# A nanobody at the helical surface of SigS

The starting design is a 123-residue nanobody that sits against a helical surface of the RNA polymerase sigma factor SigS from Cytophagales.

Target sequence: MSFEKDFIKTIQEKSGIINSICSAYFPKLDDFKDARQDVILQLWRSFPTFRSESKISTWIYKVALNTIIAKSKKVQKHKLNEPISQAHIDQISSSTDLLADGTQEFTWLVSKLDDCDKGIFMLLVEGYTNKEIALILNLTATNVSTRLNRLKNKLKDRYLNEYK

Starting nanobody: QVQLQESGGGLVQAGGSLRLSCAASERTNSIHVYGWFRQAPGREREFLAQIGRIFGFTYYAESVKDRTTISRDNAKNTVYLEMNNLNADDTGIYFCAASHRPIRGPNSPVDYWGQGTQVTVSS

This is the structural model for those sequences.
């Protein structure tokens, strides 16, 4: 299987994760599509160096969340003239829109959180530990703990009473 | 596709305590809350307690909050109900529940039910 075909198959199988993250941050369709394209391009860029050191889902969460959270995503210094074509990106984007398990049911809960806290919460929902979240988001464990404590207090009423 | 299995029911003496367990048999990342309900003979199903999966926020029915504790072991994917100072009115079938949305009170929708476990309080 060619390198490009292997990438496309891998990402199509996990497109639900990509869509779930992008939709949580960008509810407007055009922004969602732009974010998804950026995430796919960054996944392509890192695919040659991706190893089975972690689960594919963890790699996708790391790349997608850091792509979206980093405001300098549009900074050109790391932008490659990538070999993957727009047609391949479109092929991935046209796959089924199954969302990642666990995050879609909480989109209503997190709608007002800042981008970092959204990322922390989405990873917490998926069962990552504070140490794993810190590594994925390039934060200190202390920063993650502080943000989670603040988040817990902020979300208490929403978590218990979603229809008020 | 969440399957819930209760255990720990049976005969308990008045003034005693019960501890029920509910094992969830699959990954439950889409579950928002777990809860316990009970149904006495000839009565409607009654909400007892809920616990949130992520932060562990608890909510109790007023009628039982002073003697009831809900808890969860994330590693075992198991939810517990402890109730003290039992009386005859506590006799009934106790149900584990799970929902994708908060159980805000006794009439909230529940997405998954366990089979139930009988608790009988003798005087």
């Amino acid at each position: 299987m060619s390198f490009e075909k292997d990438f496309i198959k891998t990402i199509q199988e996990k497109s639900g994760i990509i869509n779930s993250i992008c939709s949580a941050y960008f509810p407007k369709l055009d922004d969602f599509k732009d974010a998804r394209q950026d995430v796919i391009l960054q996944l392509w860029r890192s695919f040659p160096t991706f190893r089975s050191e972690s689960k594919i889902s963890t790699w996708i969460y790391k790349v997608a969340l850091n792509t979206i959270i980093a405001k300098s995503k549009k900074v050109q210094k790391h932008k490659l003239n990538e070999p993957i074509s727009q047609a391949h990106i479109d092929q991935i984007s046209s796959s089924t829109d199954l969302l990642a398990d666990g995050t879609q049911e909480f989109t209503w809960l997190v709608s007002k959180l800042d981008d970092c806290d959204k990322g922390i919460f989405m990873l917490l929902v998926e069962g990552y530990t504070n140490k794993e979240i810190a590594l994925i988001l390039n934060l200190t464990a202390t920063n993650v703990s502080t943000r989670l404590n603040r988040l817990k207090n902020k979300l208490k009423d929403r978590y218990l009473n979603e229809y008020k | 596709q969440v399957q819930l299995q209760e255990s720990g029911g049976g005969l308990v003496q008045a003034g005693g305590s019960l501890r029920l367990s509910c094992a969830a048999s699959e990954r439950t990342n889409s579950i928002h809350v777990y809860g316990w309900f009970r149904q006495a003979p000839g009565r409607e199903r009654e909400f007892l307690a809920q616990i949130g999966r992520i932060f562990g926020f608890t909510y109790y029915a007023e009628s039982v909050k002073d003697r009831t504790t809900i808890s969860r072991d994330n590693a075992k994917n198991t939810v517990y109900l402890e109730m003290n100072n039992l009386n005859a009115d506590d006799t009934g079938i106790y149900f584990c529940a799970a929902s994708h949305r908060p159980i805000r009170g006794p009439n909230s929708p529940v997405d998954y039910w366990g089979q139930g476990t009988q608790v009988t309080v003798s005087s």

Residues are numbered sequentially along each chain, not by an antibody scheme. All structures and effects are computational predictions, and none has been confirmed by experiment.

The nanobody's CDR2 loop supplies a cluster of hydrophobic side chains. Its I54 rests on target L124 and V125, its F55 lies among target F121, L124, L151, K152 and L155, and its F57 runs along target K152, L155, K156 and Y159. In CDR1, N29 meets target E126, and H32 meets target F106 and Y159. In CDR3, R104 leans on target Y163.

Each mutant is compared with the parent sequence, meaning the best design so far.

## CDR2 and CDR3 along the target's helices

The first mutant changes F to Y at position 57, and predicted binding is reduced. Tyrosine adds a hydroxyl to the ring that lies along the target helix from K152 to Y159. The mutant cannot be placed reliably on the target, so no new contacts explain the loss. The starting design remains the parent sequence.

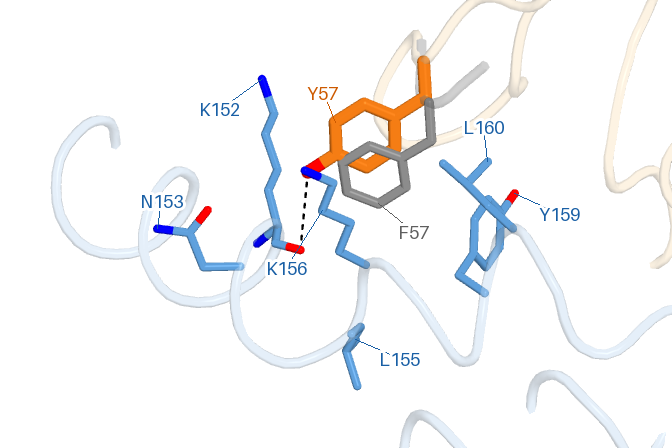
F to Y at position 57, with the old side chain in gray, the new one in orange, and target residues including K152, L155, K156 and Y159 in blue. Here and below, any dashes link polar atoms that lie close in one sampled model; some don't hold up in repeat predictions, and the text doesn't count them.

Changing I to V at position 103 and G to R at position 105 improves predicted binding. Neither original CDR3 residue keeps steady contact with the target, whereas V103 touches target L109 and the positively charged R105 forms a salt bridge with target E162.

The whole nanobody also shifts. Its R101 pairs with target E105, its P102 meets target F106 and its H32 reaches target V125, while its R104 leaves target Y163. Better charge pairing plausibly helps, although the two substitutions cannot be judged separately. Both enter the parent sequence.

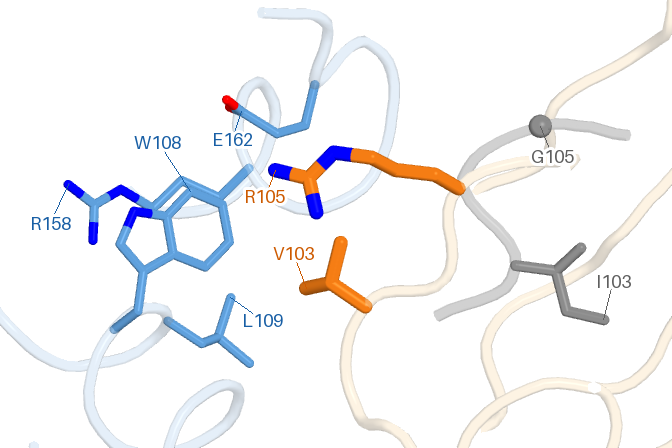
I to V at position 103 and G to R at position 105 near target W108, L109, R158 and E162, with the old binder superimposed on the new pose.

With F to L at position 57 and R to Y at position 105, predicted affinity decreases sharply. Leucine removes the ring beside target K152, K156 and Y159, and tyrosine removes the charge that pairs with target E162. Either loss could matter, but the mutant's position is too uncertain to show what the new residues touch.

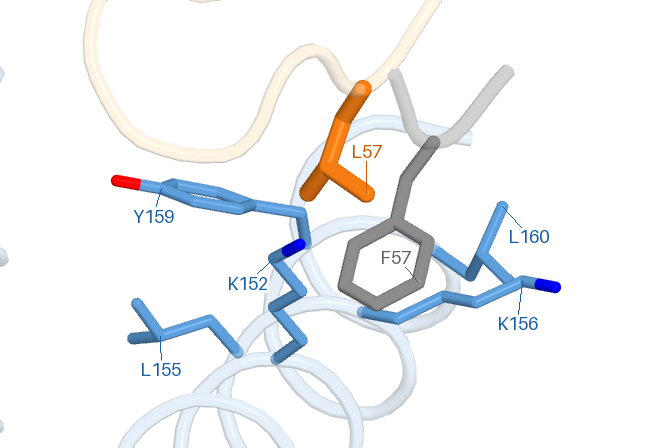
F to L at position 57, beside target K152, L155, K156 and Y159.

The next mutant combines F to W at position 57 with T to M at position 58, and the predicted effect is negative. Tryptophan keeps the phenylalanine's neighbours and adds target L155, while methionine gives up threonine's faint contact with target L160. Elsewhere, binder Q50 gains a hydrogen bond to target Y159, but binder F55 loses target L151. The larger ring may disturb nearby packing, though the methionine could also be responsible.

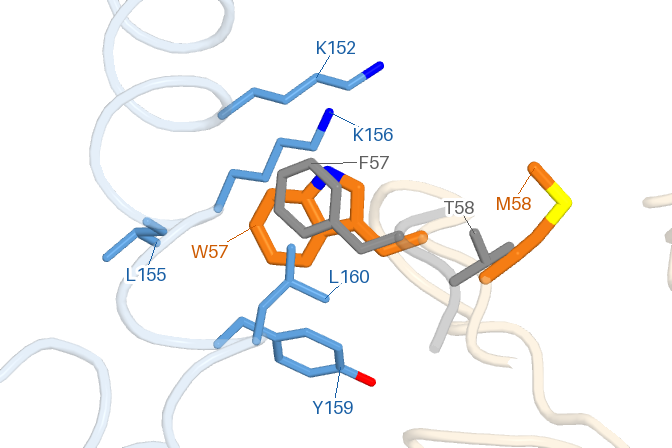
F to W at position 57 and T to M at position 58, with target K152, L155, K156, Y159 and L160.

Substituting F to P at position 57 and R to L at position 105 makes predicted binding much weaker. No dependable arrangement of the complex emerges. Proline restricts the backbone and offers no aromatic face to target Y159, and leucine cannot form the salt bridge with target E162, so both loops may suffer.

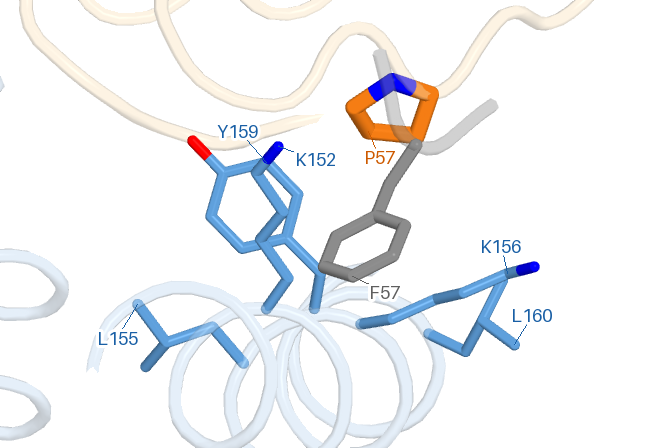
F to P at position 57, next to target K152, L155, K156 and Y159.

When G to A at position 52 accompanies F to Y at position 57, predicted affinity increases. The tyrosine retains the contacts with target K152, K156 and Y159, adds L155, and hydrogen bonds to the backbone of K152 and K156. The alanine just grazes target Y159, where glycine has no steady contact. Binder Q50 also gains target Y163, and binder I54 gains target F121.

The same tyrosine is unfavourable in the starting design, so its value appears to depend on context. The alanine, the earlier CDR3 substitutions or both may position it to use its hydroxyl. A52 and Y57 are carried forward.

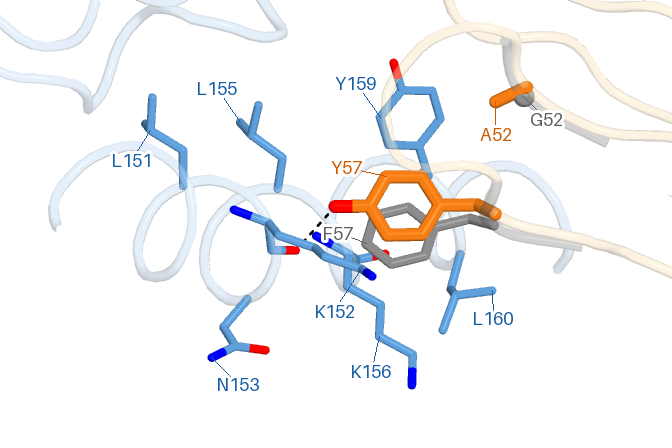
G to A at position 52 and F to Y at position 57, with target K152, L155, K156 and Y159.

## The hydrophobic patch around target F106 and V125

A single substitution, P to F at position 102, gives stronger predicted binding. Proline touches target E105 and F106, and phenylalanine extends that reach to L109 and V125. The binder backbone at positions 102 and 103 now hydrogen bonds to target E105. Binder V103 gives up target L109, and binder A52 settles against target Y159.

The gain probably has two sources: a large ring covers more hydrophobic surface, and replacing proline frees a backbone NH to donate a hydrogen bond. F102 joins the parent sequence.

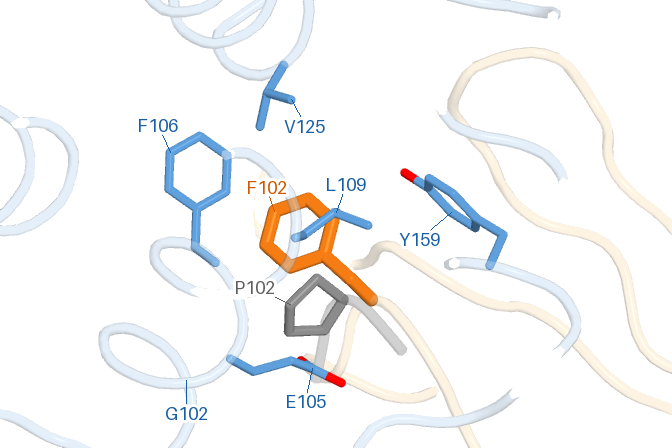
P to F at position 102, among target E105, F106, L109 and V125.

Pairing I to A at position 54 with Y to N at position 57 greatly reduces predicted binding. Alanine keeps target F121 but no longer reaches L124 or V125. Asparagine keeps only target Y159 and loses the tyrosine's hydrogen bonds. Binder F55 picks up target L155, which apparently does not make up for the shorter side chains.

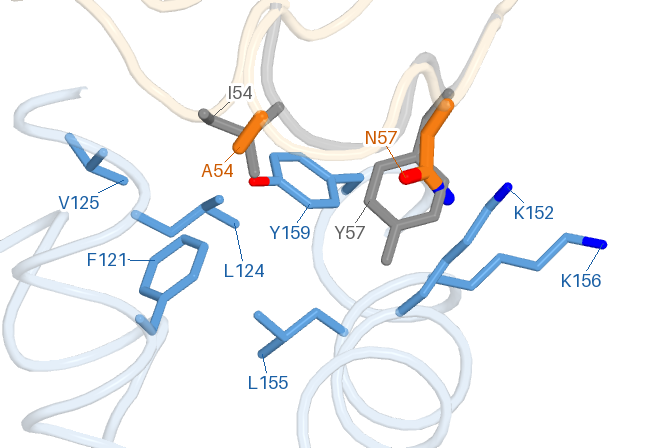
I to A at position 54 and Y to N at position 57, with target F121, L124, V125, K152, K156 and Y159.

For I to V at position 54 together with F to D at position 102, the predicted effect is strongly negative. Valine trims the side chain lying on target F121, L124 and V125. Aspartate puts a negative charge where the ring meets hydrophobic residues and the acidic target E105. That mismatch is a reasonable suspect, but the mutant has no reliable placement to support the idea.

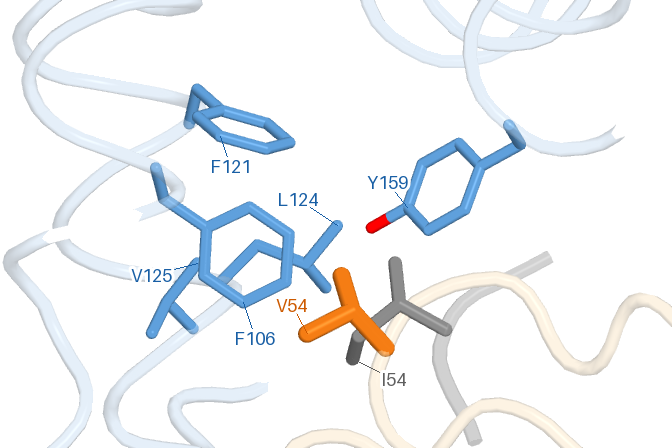
I to V at position 54, near target F106, F121, L124 and V125.

## The target helix from K152 to Y159 and its neighbours

Predicted affinity decreases steeply with Y to K at position 57 and R to N at position 105. Lysine replaces the ring with a positive charge near target K152 and K156, where repulsion is plausible. Asparagine shortens a side chain that, in the current parent sequence, touches target E162 without a salt bridge. How this mutant would sit is unresolved.

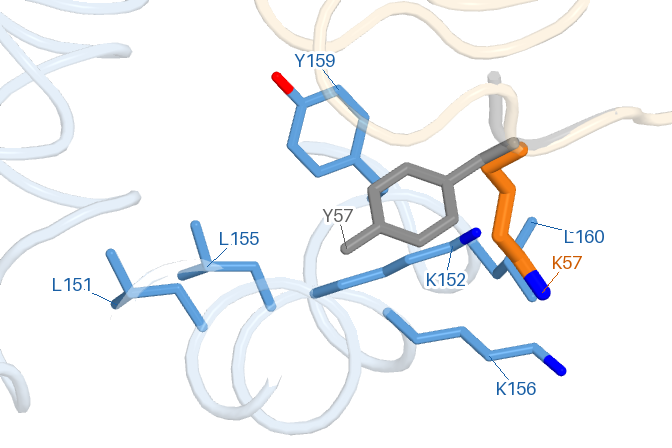
Y to K at position 57 beside target K152, L155, K156 and Y159, with the mutant superimposed on the earlier design's pose.

On its own, Y to N at position 57 leaves predicted binding far weaker. Again the asparagine touches only target Y159, losing K152, L155 and K156 along with the backbone hydrogen bonds, although binder F102 gains target F121. This substitution is therefore enough for a large loss without the alanine at position 54, whose own effect remains unknown.

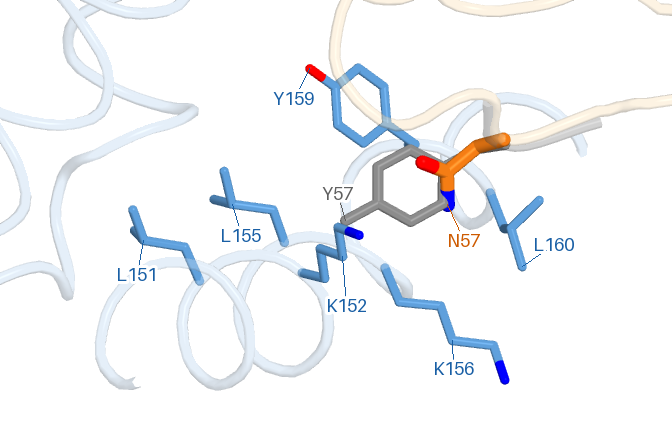
Y to N at position 57, facing target K152, L155, K156 and Y159.

A mutant carrying F to I at position 55 and F to D at position 102 shows greatly reduced predicted binding. It removes one ring from target F121, L124, L151 and K152, and another from target F106, L109 and V125. No trustworthy complex results. Both mutants containing D102 fare badly, which suggests that an acid is unsuitable here, though neither isolates it.

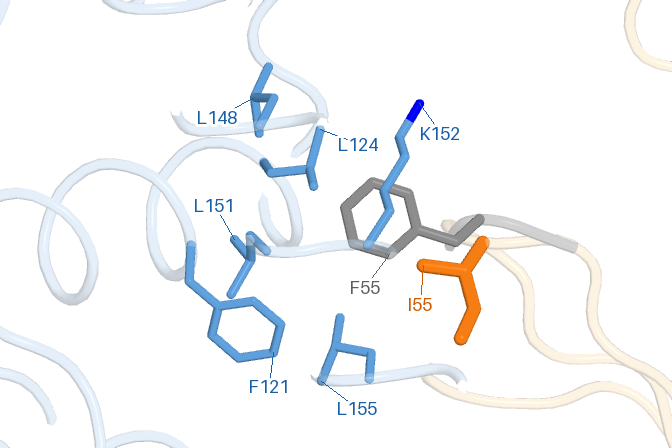
F to I at position 55, among target F121, L124, L148, L151, K152 and L155.

Combining H to W at position 32 with V to Y at position 103 has a large negative predicted effect. Histidine only brushes target V125, whereas tryptophan lies against F106, F121 and V125. Tyrosine adds target R158 to valine's contacts with Y159 and E162, but loses the backbone hydrogen bond to target E105. Binder Q50 gains a hydrogen bond to target Y159.

Meanwhile, binder F102 loses target F106 and V125 and meets Y159 instead. The tryptophan seems to compete with it for the same patch, illustrating how new contacts can come at the expense of existing ones.

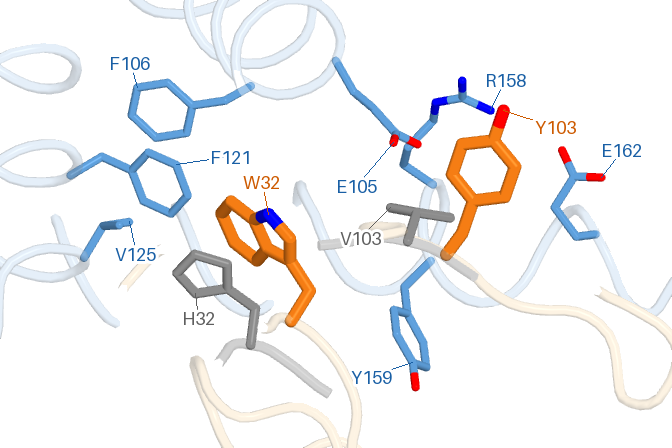
H to W at position 32 and V to Y at position 103, with target E105, F106, F121, V125, R158, Y159 and E162.

With Y to V at position 57, predicted binding is weaker. Valine touches target Y159 and L160, but gives up K152, L155 and K156 and has no hydroxyl for hydrogen bonding. Its hydrophobic contacts may explain why the loss is smaller than with asparagine.

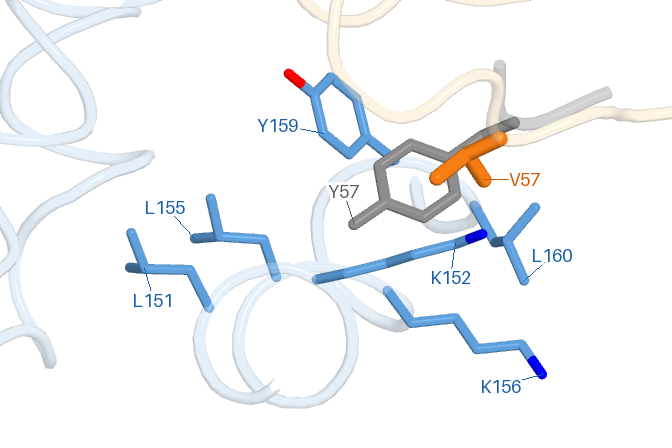
Y to V at position 57, alongside target K152, K156, Y159 and L160.

Changing Y to H at position 57 and R to S at position 105 decreases predicted affinity. Histidine stays against target K152, K156 and Y159 and keeps the hydrogen bond to the K152 backbone, but loses the bond to K156 and the contact with L155. Serine still touches target E162 and adds a hydrogen bond to it, and binder F102 gains target F121. The smaller ring may be only a partial substitute for tyrosine, though losing the arginine could also contribute.

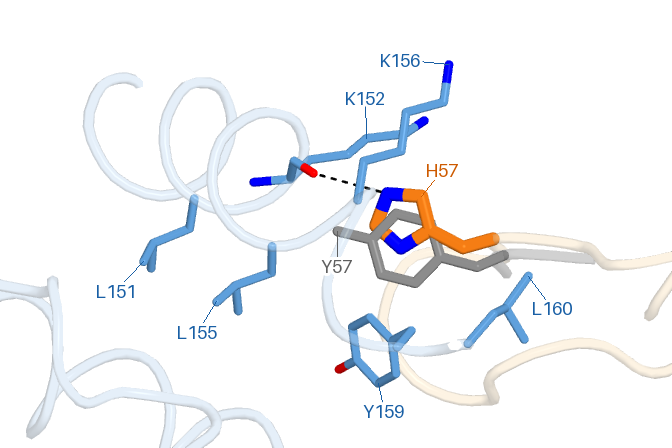
Y to H at position 57, against target K152, L155, K156 and Y159.

## The interface as a whole

The best design carries G to A at position 52, F to Y at position 57, P to F at position 102, I to V at position 103 and G to R at position 105. Its predicted binding is much stronger than that of the starting design, and its interface is modelled with moderate confidence.

Final nanobody: QVQLQESGGGLVQAGGSLRLSCAASERTNSIHVYGWFRQAPGREREFLAQIARIFGYTYYAESVKDRTTISRDNAKNTVYLEMNNLNADDTGIYFCAASHRFVRRPNSPVDYWGQGTQVTVSS

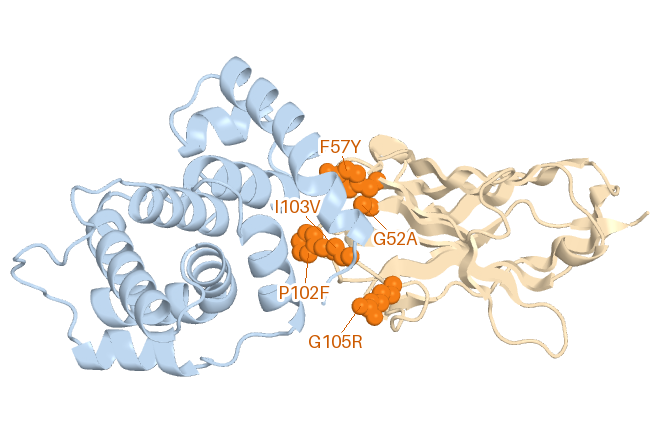
The final complex, with the target in pale blue, the binder in pale orange and the side chains that differ from the start as orange spheres.

The predictions favor a binder with a hydrophobic centre and polar contacts around it. In CDR2, I54 and F55 cover the surface around target F121 and L124, although neither is varied alone. Position 57 does best with tyrosine, in the company of A52 and the revised CDR3, where it both lies along the target helix and bonds to its backbone.

In CDR3, the predictions favor phenylalanine at position 102, covering target F106, L109 and V125, and a compact valine at position 103, with the backbone of both bonded to target E105. Binder R101 and R105 face the acidic target D101 and E162, while binder N29 and R53 bond to the target backbone at E126 and V125.

The clearest thing to avoid is a short side chain at position 57. Evidence from paired substitutions also argues against lysine or proline there, an acid at position 102, and added bulk at positions 32 and 103 that draws F102 away from its hydrophobic patch.